Single-residue variants of a nanobody designed against CheW

The starting design is a 115-residue nanobody (VHH) that sits with all three complementarity-determining regions (CDRs) against a strand-rich surface of its target, the chemotaxis protein CheW from Oxalobacteraceae. All structures are models, and the binding effects are computed from them rather than measured. Numbering is sequential along each chain and follows no antibody scheme.

Starting design: QLQLVESGGGLVQAGGSMRLSCAASRNIFNLIVGWHRQAPGKQRELVAKISFEDTSYADSVKGRFTISRDNTKNTVYLQMNSLKVEDTAVYYCAADDFMRREYYWGQGTQVTVSS

Target: MAKQTYGNSTALVDEEDVTETRQYLTFSVGTEVFALAIATIKEILRNVQLATVPLMPSHMRGVINLRGAVVPVIDLALLFERSATEISKRTSVIVLEISDEGESLDIGIMVDAVSAVIEIGEEKIEPAPSFGTPVRAEFIEGLGKLDEGFVIILNAERTFSLRNMAPEPEADA

The two are predicted to dock like this:
């Protein structure tokens, strides 16, 4: 009766699995909305306490203790070359697992707010243009077509690779 | 493991109001929580859902029903106003742990709207 059913329930979806549509988390950075595939997300936190560490990269906001592990937190607004995120009640940290040189590592991404979980069919994802995007085109996996416009889908591996997160200080000075 | 317990159902006259509650056994912040209903002879349908800052509603209840949550009490509410006889159904609370691809259902609570 009051039954907890793992893997055999069709609660909030129509028994669809990931083969027909994919789920995305939408979130805001400033006035813009972005999306990340749910499959890349391990956890979503709010009200986190950050600790600063010496010699942090320019886009890093600090670290958190997540069940005993130290997880670096990148301010996504800073990575997008904007002003630092203003901390509020809605500020969230999205914890991702990414592969870097065959190694798996966890990073936290600070955003202004998480908004929703949505489904986007693969047929509704279009290539991003190489210009006119609000962030570097290399960060964009595609544009998800929605009933009311588009959402920018970020590629987690390209966006959060060490090569792309830490600008080359000597080359640009 | 997540347990969901609905309460607040019962008999109400058309045009009336009723609030359903869904108490969860753990924190619901990272879950999509929704209300489904199943009228006699019909398929179960999603009525309303809430995740983070977003709410959505079936067309048949927009403007009359409001879903909300209180994270400190791990409880989701469905405020039902301007009730119609067609709203008569068993209402189920459901939670989607989308990161683990697991679903949880409550036992259901009967709502009966009389004319």
């Amino acid at each position: 009766m009051a039954k907890q059913t793992y893997g055999n329930s069709t609660a909030l979806v129509d028994e669809e699995d990931v083969t027909e549509t994919r789920q995305y988390l939408t979130f805001s950075v400033g006035t813009e909305v972005f999306a990340l595939a749910i499959a890349t997300i391990k956890e979503i936190l709010r009200n986190v306490q950050l600790a600063t560490v010496p010699l942090m990269p320019s886009h890093m906001r600090g670290v958190i203790n997540l069940r005993g592990a130290v997880v670096p937190v990148i301010d996504l607004a800073l990575l997008f070359e904007r002003s630092a995120t203003e901390i509020s009640k809605r500020t969230s940290v999205i914890v991702l697992e990414i592969s870097d040189e065959g190694e798996s590592l966890d990073i936290g991404i600070m955003v202004d707010a998480v908004s929703a979980v949505i489904e986007i069919g693969e047929e509704k994802i279009e290539p991003a243009p190489s210009f006119g995007t609000p962030v570097r085109a290399e960060f964009i996996e595609g544009l998800g077509k929605l009933d009311e416009g588009f959402v920018i889908i970020l590629n987690a591996e390209r966006t959060f690779s060490l090569r792309n997160m830490a600008p080359e200080p000597e080359a640009d000075a | 493991q997540l347990q969901l317990v609905e309460s607040g159902g019962g008999l109400v006259q058309a045009g009336g109001s009723m609030r359903l509650s869904c108490a969860a056994s753990r924190n619901i912040f990272n879950l999509i929580v929704g209300w489904h209903r199943q009228a006699p002879g019909k398929q179960r349908e999603l009525v309303a859902k809430i995740s983070f800052e977003d709410t959505s509603y079936a067309d048949s209840v927009k403007g009359r029903f409001t879903i909300s949550r209180d994270n400190t009490k791990n409880t989701v509410y469905l405020q039902m106003n301007s009730l119609k006889v067609e709203d008569t159904a068993v209402y189920y609370c459901a939670a989607d742990d989308f990161m683990r691809r697991e679903y949880y259902w409550g036992q259901g609570t009967q709502v009966t709207v009389s004319s």

The binder's Phe29, Ile32, Phe52, Phe98 and Met99 together cover a hydrophobic patch formed by target Leu25, Ile38, Ile41, Ile44, Val114 and Val117. Binder Asn30 hydrogen-bonds to the backbone of target Ile44, while binder Glu53 forms a salt bridge with target Arg90 and a main-chain hydrogen bond with target Ser115. Binder Asp54 rests against target Ala116. Near the target's N-terminus, Leu12 meets binder His36 and Asp96, and Ala11 meets binder Tyr103. Every replacement below is made in the binder, on the running best at that point.

1. Gly34Ile in CDR1, when compared with the running best, produces roughly equivalent predicted binding. The glycine only grazes target Leu12, and the isoleucine finds no lasting partner, so its added hydrophobic surface apparently goes unused. Binder Ser51 gains a hydrogen bond to the backbone of target Val117, without evident net benefit. The starting design is retained.

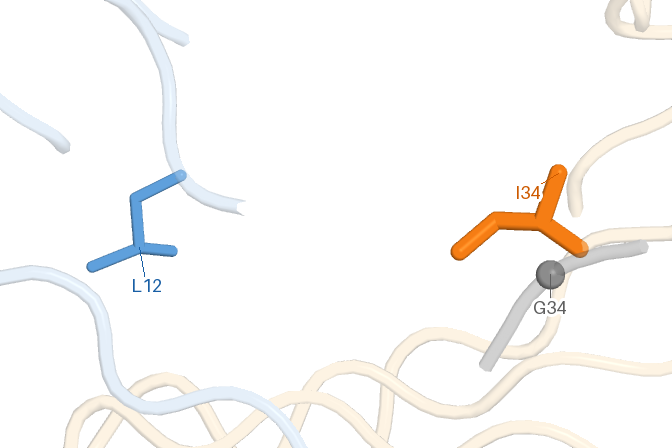
Gly34Ile beside target Leu12, with the old side chain in gray, the new one in orange and target residues in blue, as in all close-ups. Throughout, dashed lines are the polar contacts of just the one model drawn; the text follows the consensus of the predictions, so the two can differ.

2. The Glu102Lys variant is predicted to underperform the running best in binding the target. Glu102, in CDR3, makes only glancing contact with target Tyr6, yet the lysine variant cannot be placed reliably on the target. So slight a contact does not explain the loss, although reversing the charge may disturb the loop or its electrostatic surroundings. Glu102 stays.

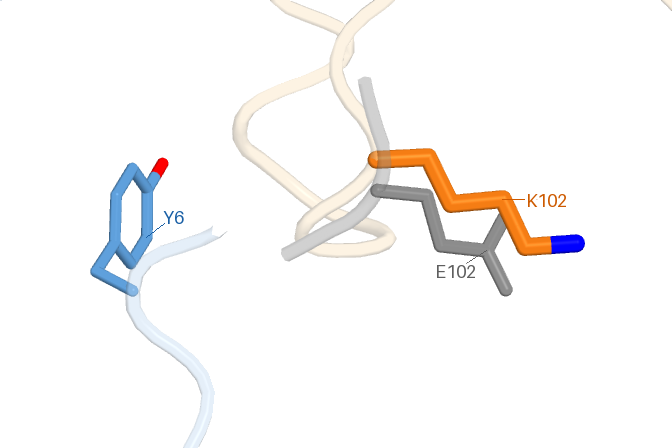
Glu102Lys, shown with target Tyr6.

3. If the binder acquires Phe98Ser, the complex is expected to be far less stable. This CDR3 phenylalanine lies against target Ile38, Ile44 and Val117, and with serine no dependable binding arrangement emerges. A small polar side chain probably cannot stand in for a ring that covers three branched hydrophobic residues at once. Phe98 is kept.

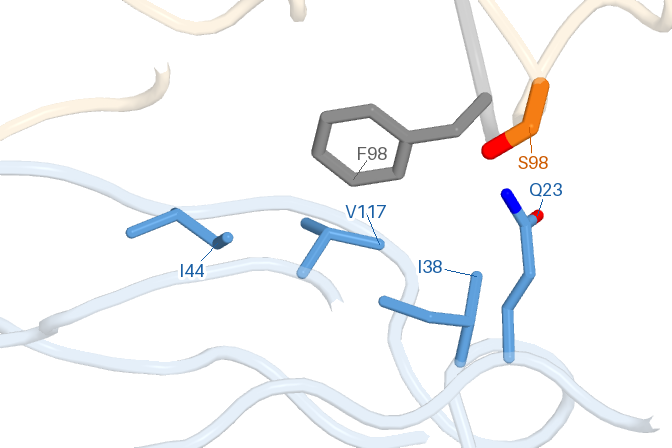
Phe98Ser, with the variant laid onto the earlier design's pose, among target Gln23, Ile38, Ile44 and Val117.

4. The model suggests that Asp96Gln leaves affinity for the target lower than before. Asp96, in CDR3, touches target Leu12, whereas the glutamine variant has no well-defined position on the target. Contact with a leucine does not explain a preference for aspartate, but its short reach or negative charge may help to shape the loop. The replacement is dropped.

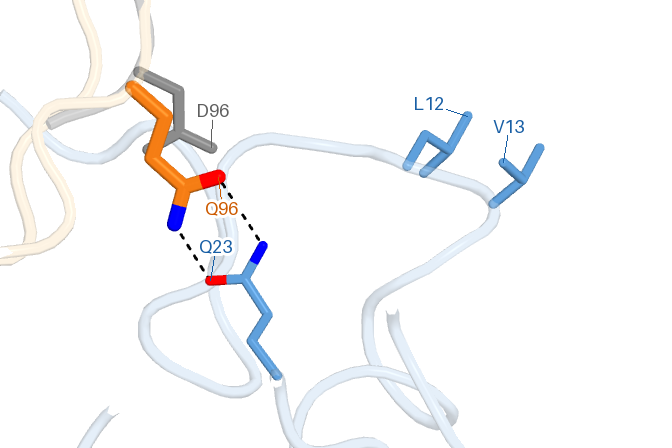
Asp96Gln, shown with target Leu12, Val13 and Gln23.

5. For the binder carrying Ser51Leu, predicted association with the target is favored over the running best. Ser51, in CDR2, only skims target Ser115, Ala116 and Val117, whereas leucine packs against the last two. The larger nonpolar side chain plausibly suits this hydrophobic stretch of strand. The binder also shifts: its Glu53 gains a salt bridge with target Arg46, while its Ile32 and Asp54 lose contact with target Val117 and Ala116, respectively. The gain may therefore reflect both the new packing and the repositioning. This variant becomes the running best.

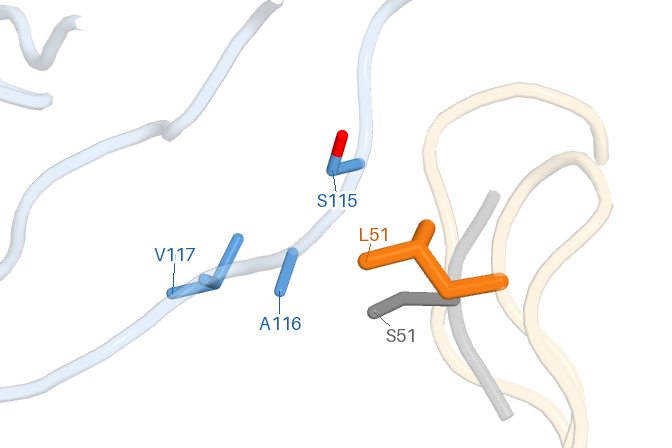
Ser51Leu, shown with target Ser115, Ala116 and Val117.

6. Tyr103Leu, when compared with the running best, produces far looser predicted binding. In the Leu51 background, this CDR3 tyrosine has no persistent contact with the target, yet the leucine variant cannot be positioned with any certainty. The contacts do not account for the result; the ring may support the conformation of CDR3. Tyr103 is retained.

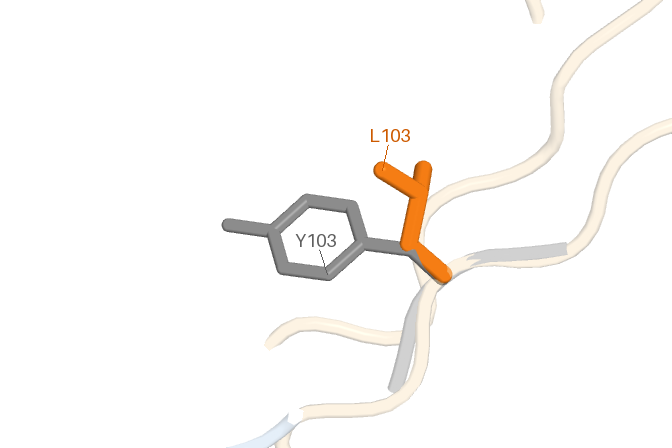
Tyr103Leu, with the variant laid onto the earlier design's pose and no target residue close enough to be drawn.

7. The Arg101Lys variant outperforms the running best in computed binding. Arg101, in CDR3, leans on target Val18. Lysine instead lies against target Tyr6, and the two residues share a main-chain hydrogen bond. Because the positive charge is conserved and the new bond uses only backbone atoms, the benefit may come from a slimmer side chain letting CDR3 settle beside the target's N-terminal loop. Lys101 is carried forward with Leu51.

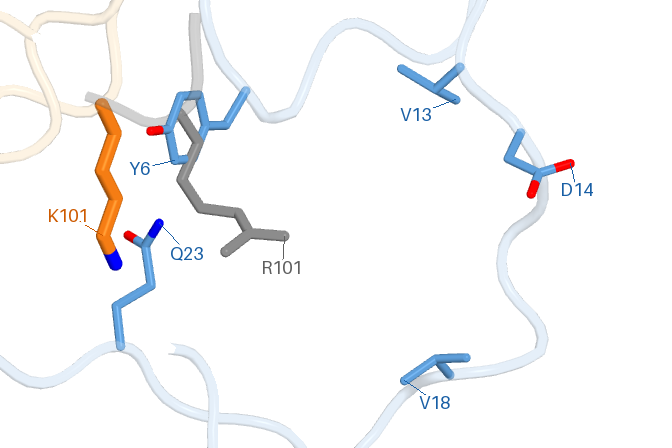
Arg101Lys, shown with target Tyr6, Val13, Asp14, Val18 and Gln23.

8. If the binder acquires Asp96Trp, the complex is predicted to be much less stable. In the running best, Asp96 now both touches and hydrogen-bonds to target Tyr6. With tryptophan, the model finds no convincing placement for the binder. The indole removes the carboxylate and may crowd the site. Together with the glutamine result, this suggests a preference for a short acidic side chain, and Asp96 stays.

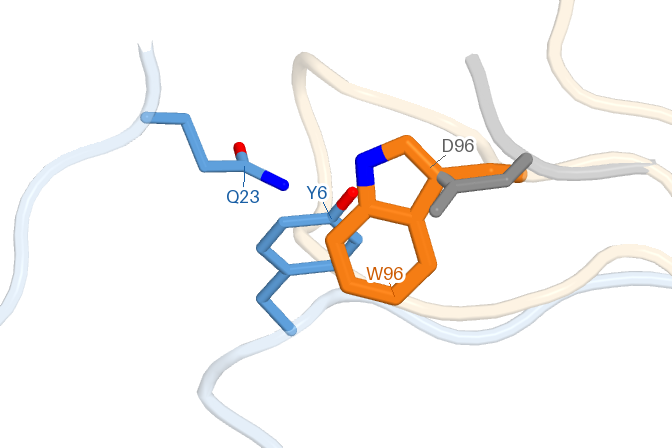
Asp96Trp, with the variant laid onto the earlier design's pose, near target Tyr6 and Gln23.

9. The model suggests that Met99Leu leaves affinity higher than before. Met99, in CDR3, stretches across target Ile41, Lys42, Glu43 and Ile44. Leucine contacts only Ile41 of these, but the neighboring binder Phe98 regains the packing against target Ile44 that it had in the starting design. A compact, less flexible hydrophobic residue may leave the ring room to seat itself, which would explain an improvement despite the narrower contact. Leu99 joins Leu51 and Lys101 in the running best.

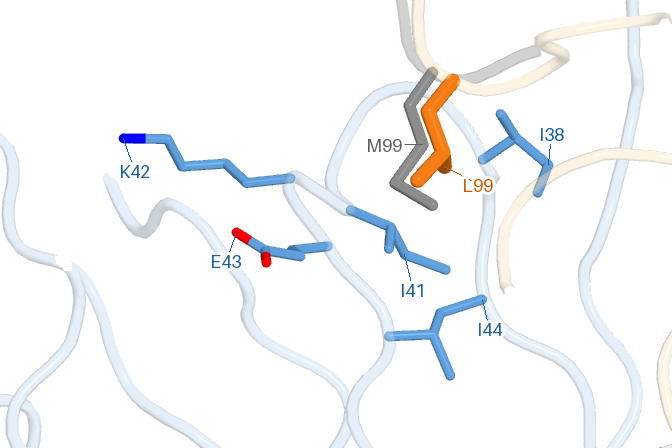
Met99Leu, shown with target Ile38, Ile41, Lys42, Glu43 and Ile44.

10. For the binder carrying Phe98Trp, modelled association is strongly disfavored relative to the running best. Tryptophan keeps the contacts with target Ile38, Ile44 and Val117 and also reaches target Leu25, but binder Phe52 loses its packing against target Leu25 and Ser115. The larger ring seems to intrude on space that Phe52 already uses. With serine also faring poorly, the site appears to need a hydrophobic group of about phenylalanine's size. Phe98 remains.

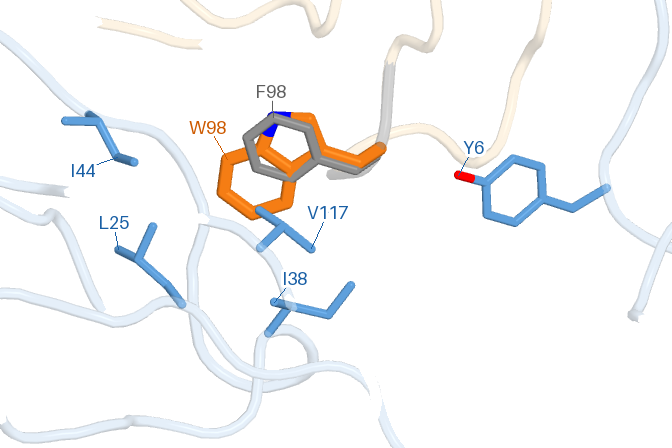
Phe98Trp, shown with target Tyr6, Leu25, Ile38, Ile44 and Val117.

11. Lys101Ser produces predicted binding about equivalent to that of the running best. The lysine's packing and backbone hydrogen bond with target Tyr6 disappear, the binder shifts, and serine makes no consistent contact. The contacts do not explain why this costs so little, but the result implies that position 101 need not engage target Tyr6. Lys101 is retained.

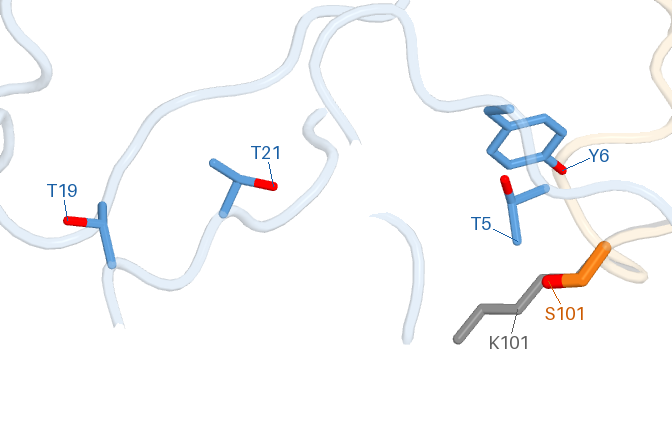
Lys101Ser, shown with target Thr5, Tyr6, Thr19 and Thr21.

12. The Lys101Ile variant underperforms the running best in predicted binding. The binder adopts a different pose, in which residue 101 leaves target Tyr6 and lies against target Arg46 and Arg90. Isoleucine branches close to the backbone and may fit the earlier loop conformation poorly, and two arginines offer it a less hydrophobic surface than it would generally prefer. The replacement is not kept.

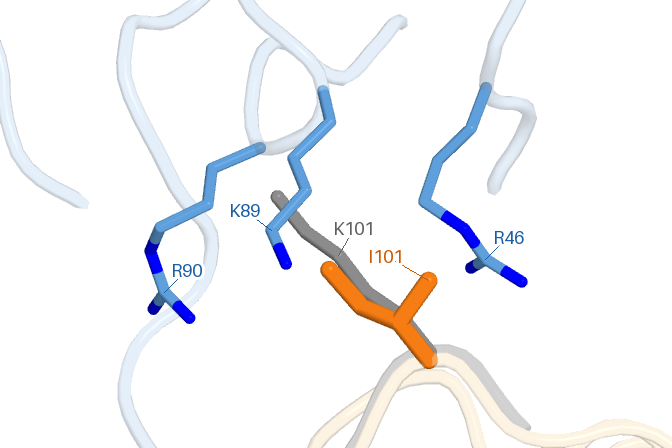
Lys101Ile, with the old binder laid onto the new pose, near target Arg46, Lys89 and Arg90.

13. If the binder acquires Lys101Tyr, the complex is expected to be less stable. The pose again differs: in place of the contacts with target Tyr6, the new ring meets target Arg46 and Arg90, and the residue hydrogen-bonds to the backbone of target Val114. These contacts apparently do not make up for the rearrangement. Across the variants, position 101 seems to accommodate slender lysine or small serine better than the broader arginine, isoleucine or tyrosine. Lys101 stays.

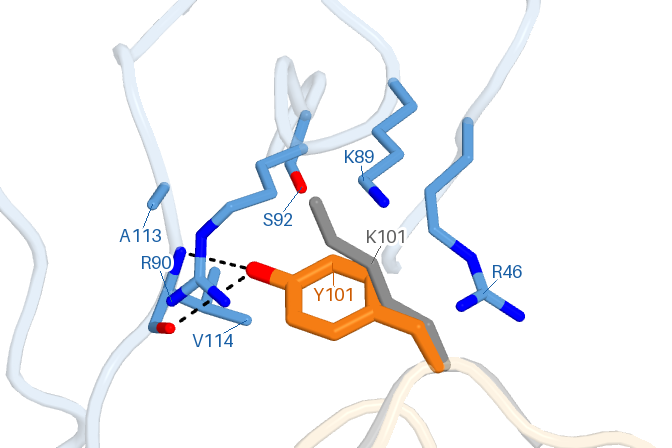
Lys101Tyr, with the old binder laid onto the new pose, near target Arg46, Lys89, Arg90, Ser92, Ala113 and Val114.

14. The model suggests that Glu53Tyr leaves affinity far lower than before. Glu53, in CDR2, forms a salt bridge with target Arg46 and rests against target Arg90. Tyrosine preserves only the latter contact, and binder Phe29 also loses its hold on target Ile44. A neutral ring cannot balance this basic patch, which probably accounts for much of the loss. Glu53 is kept.

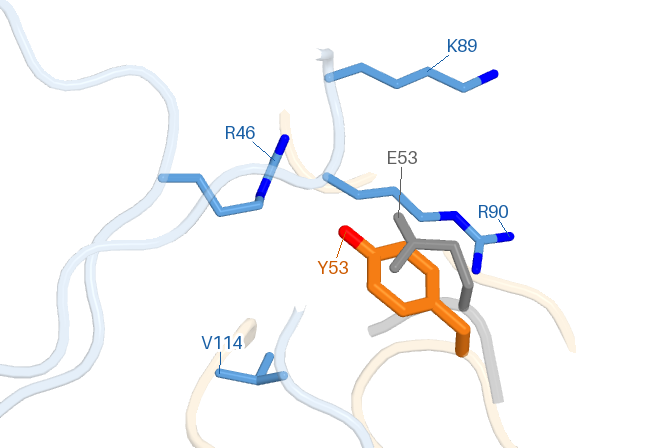
Glu53Tyr, shown with target Arg46, Lys89, Arg90 and Val114.

15. For the binder carrying Phe29Tyr, predicted association is disfavored relative to the running best. Phe29, in CDR1, lies along target Ile44, Leu45 and Arg46, whereas tyrosine touches only the arginine. The added hydroxyl is costly to bury without a partner and may draw the ring away from the two hydrophobic residues. Phe29 is retained.

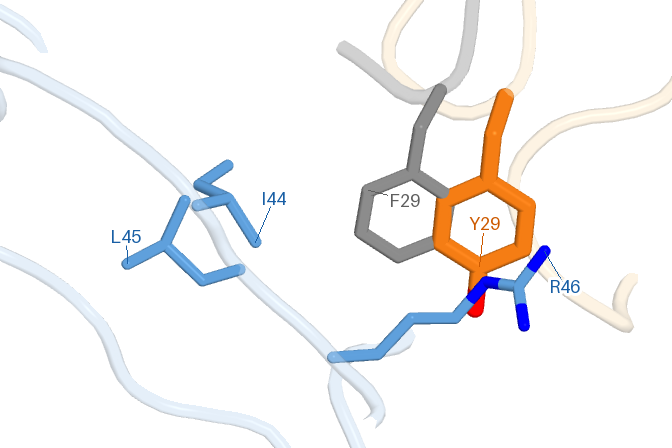
Phe29Tyr, shown with target Ile44, Leu45 and Arg46.

The best design in the series is Ser51Leu/Met99Leu/Arg101Lys. Its predicted binding is far better than that of the starting design, and its interface is modelled with confidence.

Final design: QLQLVESGGGLVQAGGSMRLSCAASRNIFNLIVGWHRQAPGKQRELVAKILFEDTSYADSVKGRFTISRDNTKNTVYLQMNSLKVEDTAVYYCAADDFLRKEYYWGQGTQVTVSS

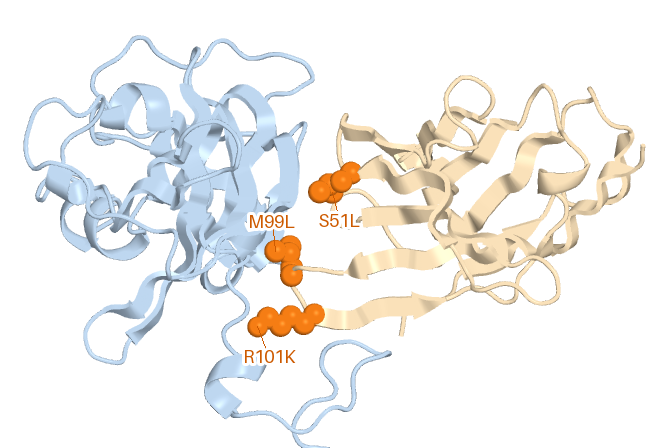
The whole final complex, with the target in pale blue, the binder in pale orange and the side chains that differ from the start as orange spheres.

The predictions favor a binder that covers the target's hydrophobic patch around Ile44 and Val117 with closely fitted nonpolar side chains: phenylalanine at binder positions 29 and 98, and leucine at 51 and 99. Binder Phe52 and Asn30 also contact target Ile44, although neither is varied here. Beside the patch, the models favor an acidic residue, binder Glu53, facing target Arg46 and Arg90. Around target Tyr6, they favor a short acidic side chain at binder position 96, lysine at 101 (serine does about as well without the contact) and tyrosine at 103, which touches that residue in the final design. The binder changes to avoid, on these predictions, are shrinking Phe98 to a polar residue or enlarging it, adding a hydroxyl to Phe29, removing the charge of Glu53 or Asp96, reversing that of Glu102, losing the ring of Tyr103, and placing a branched or aromatic side chain at 101.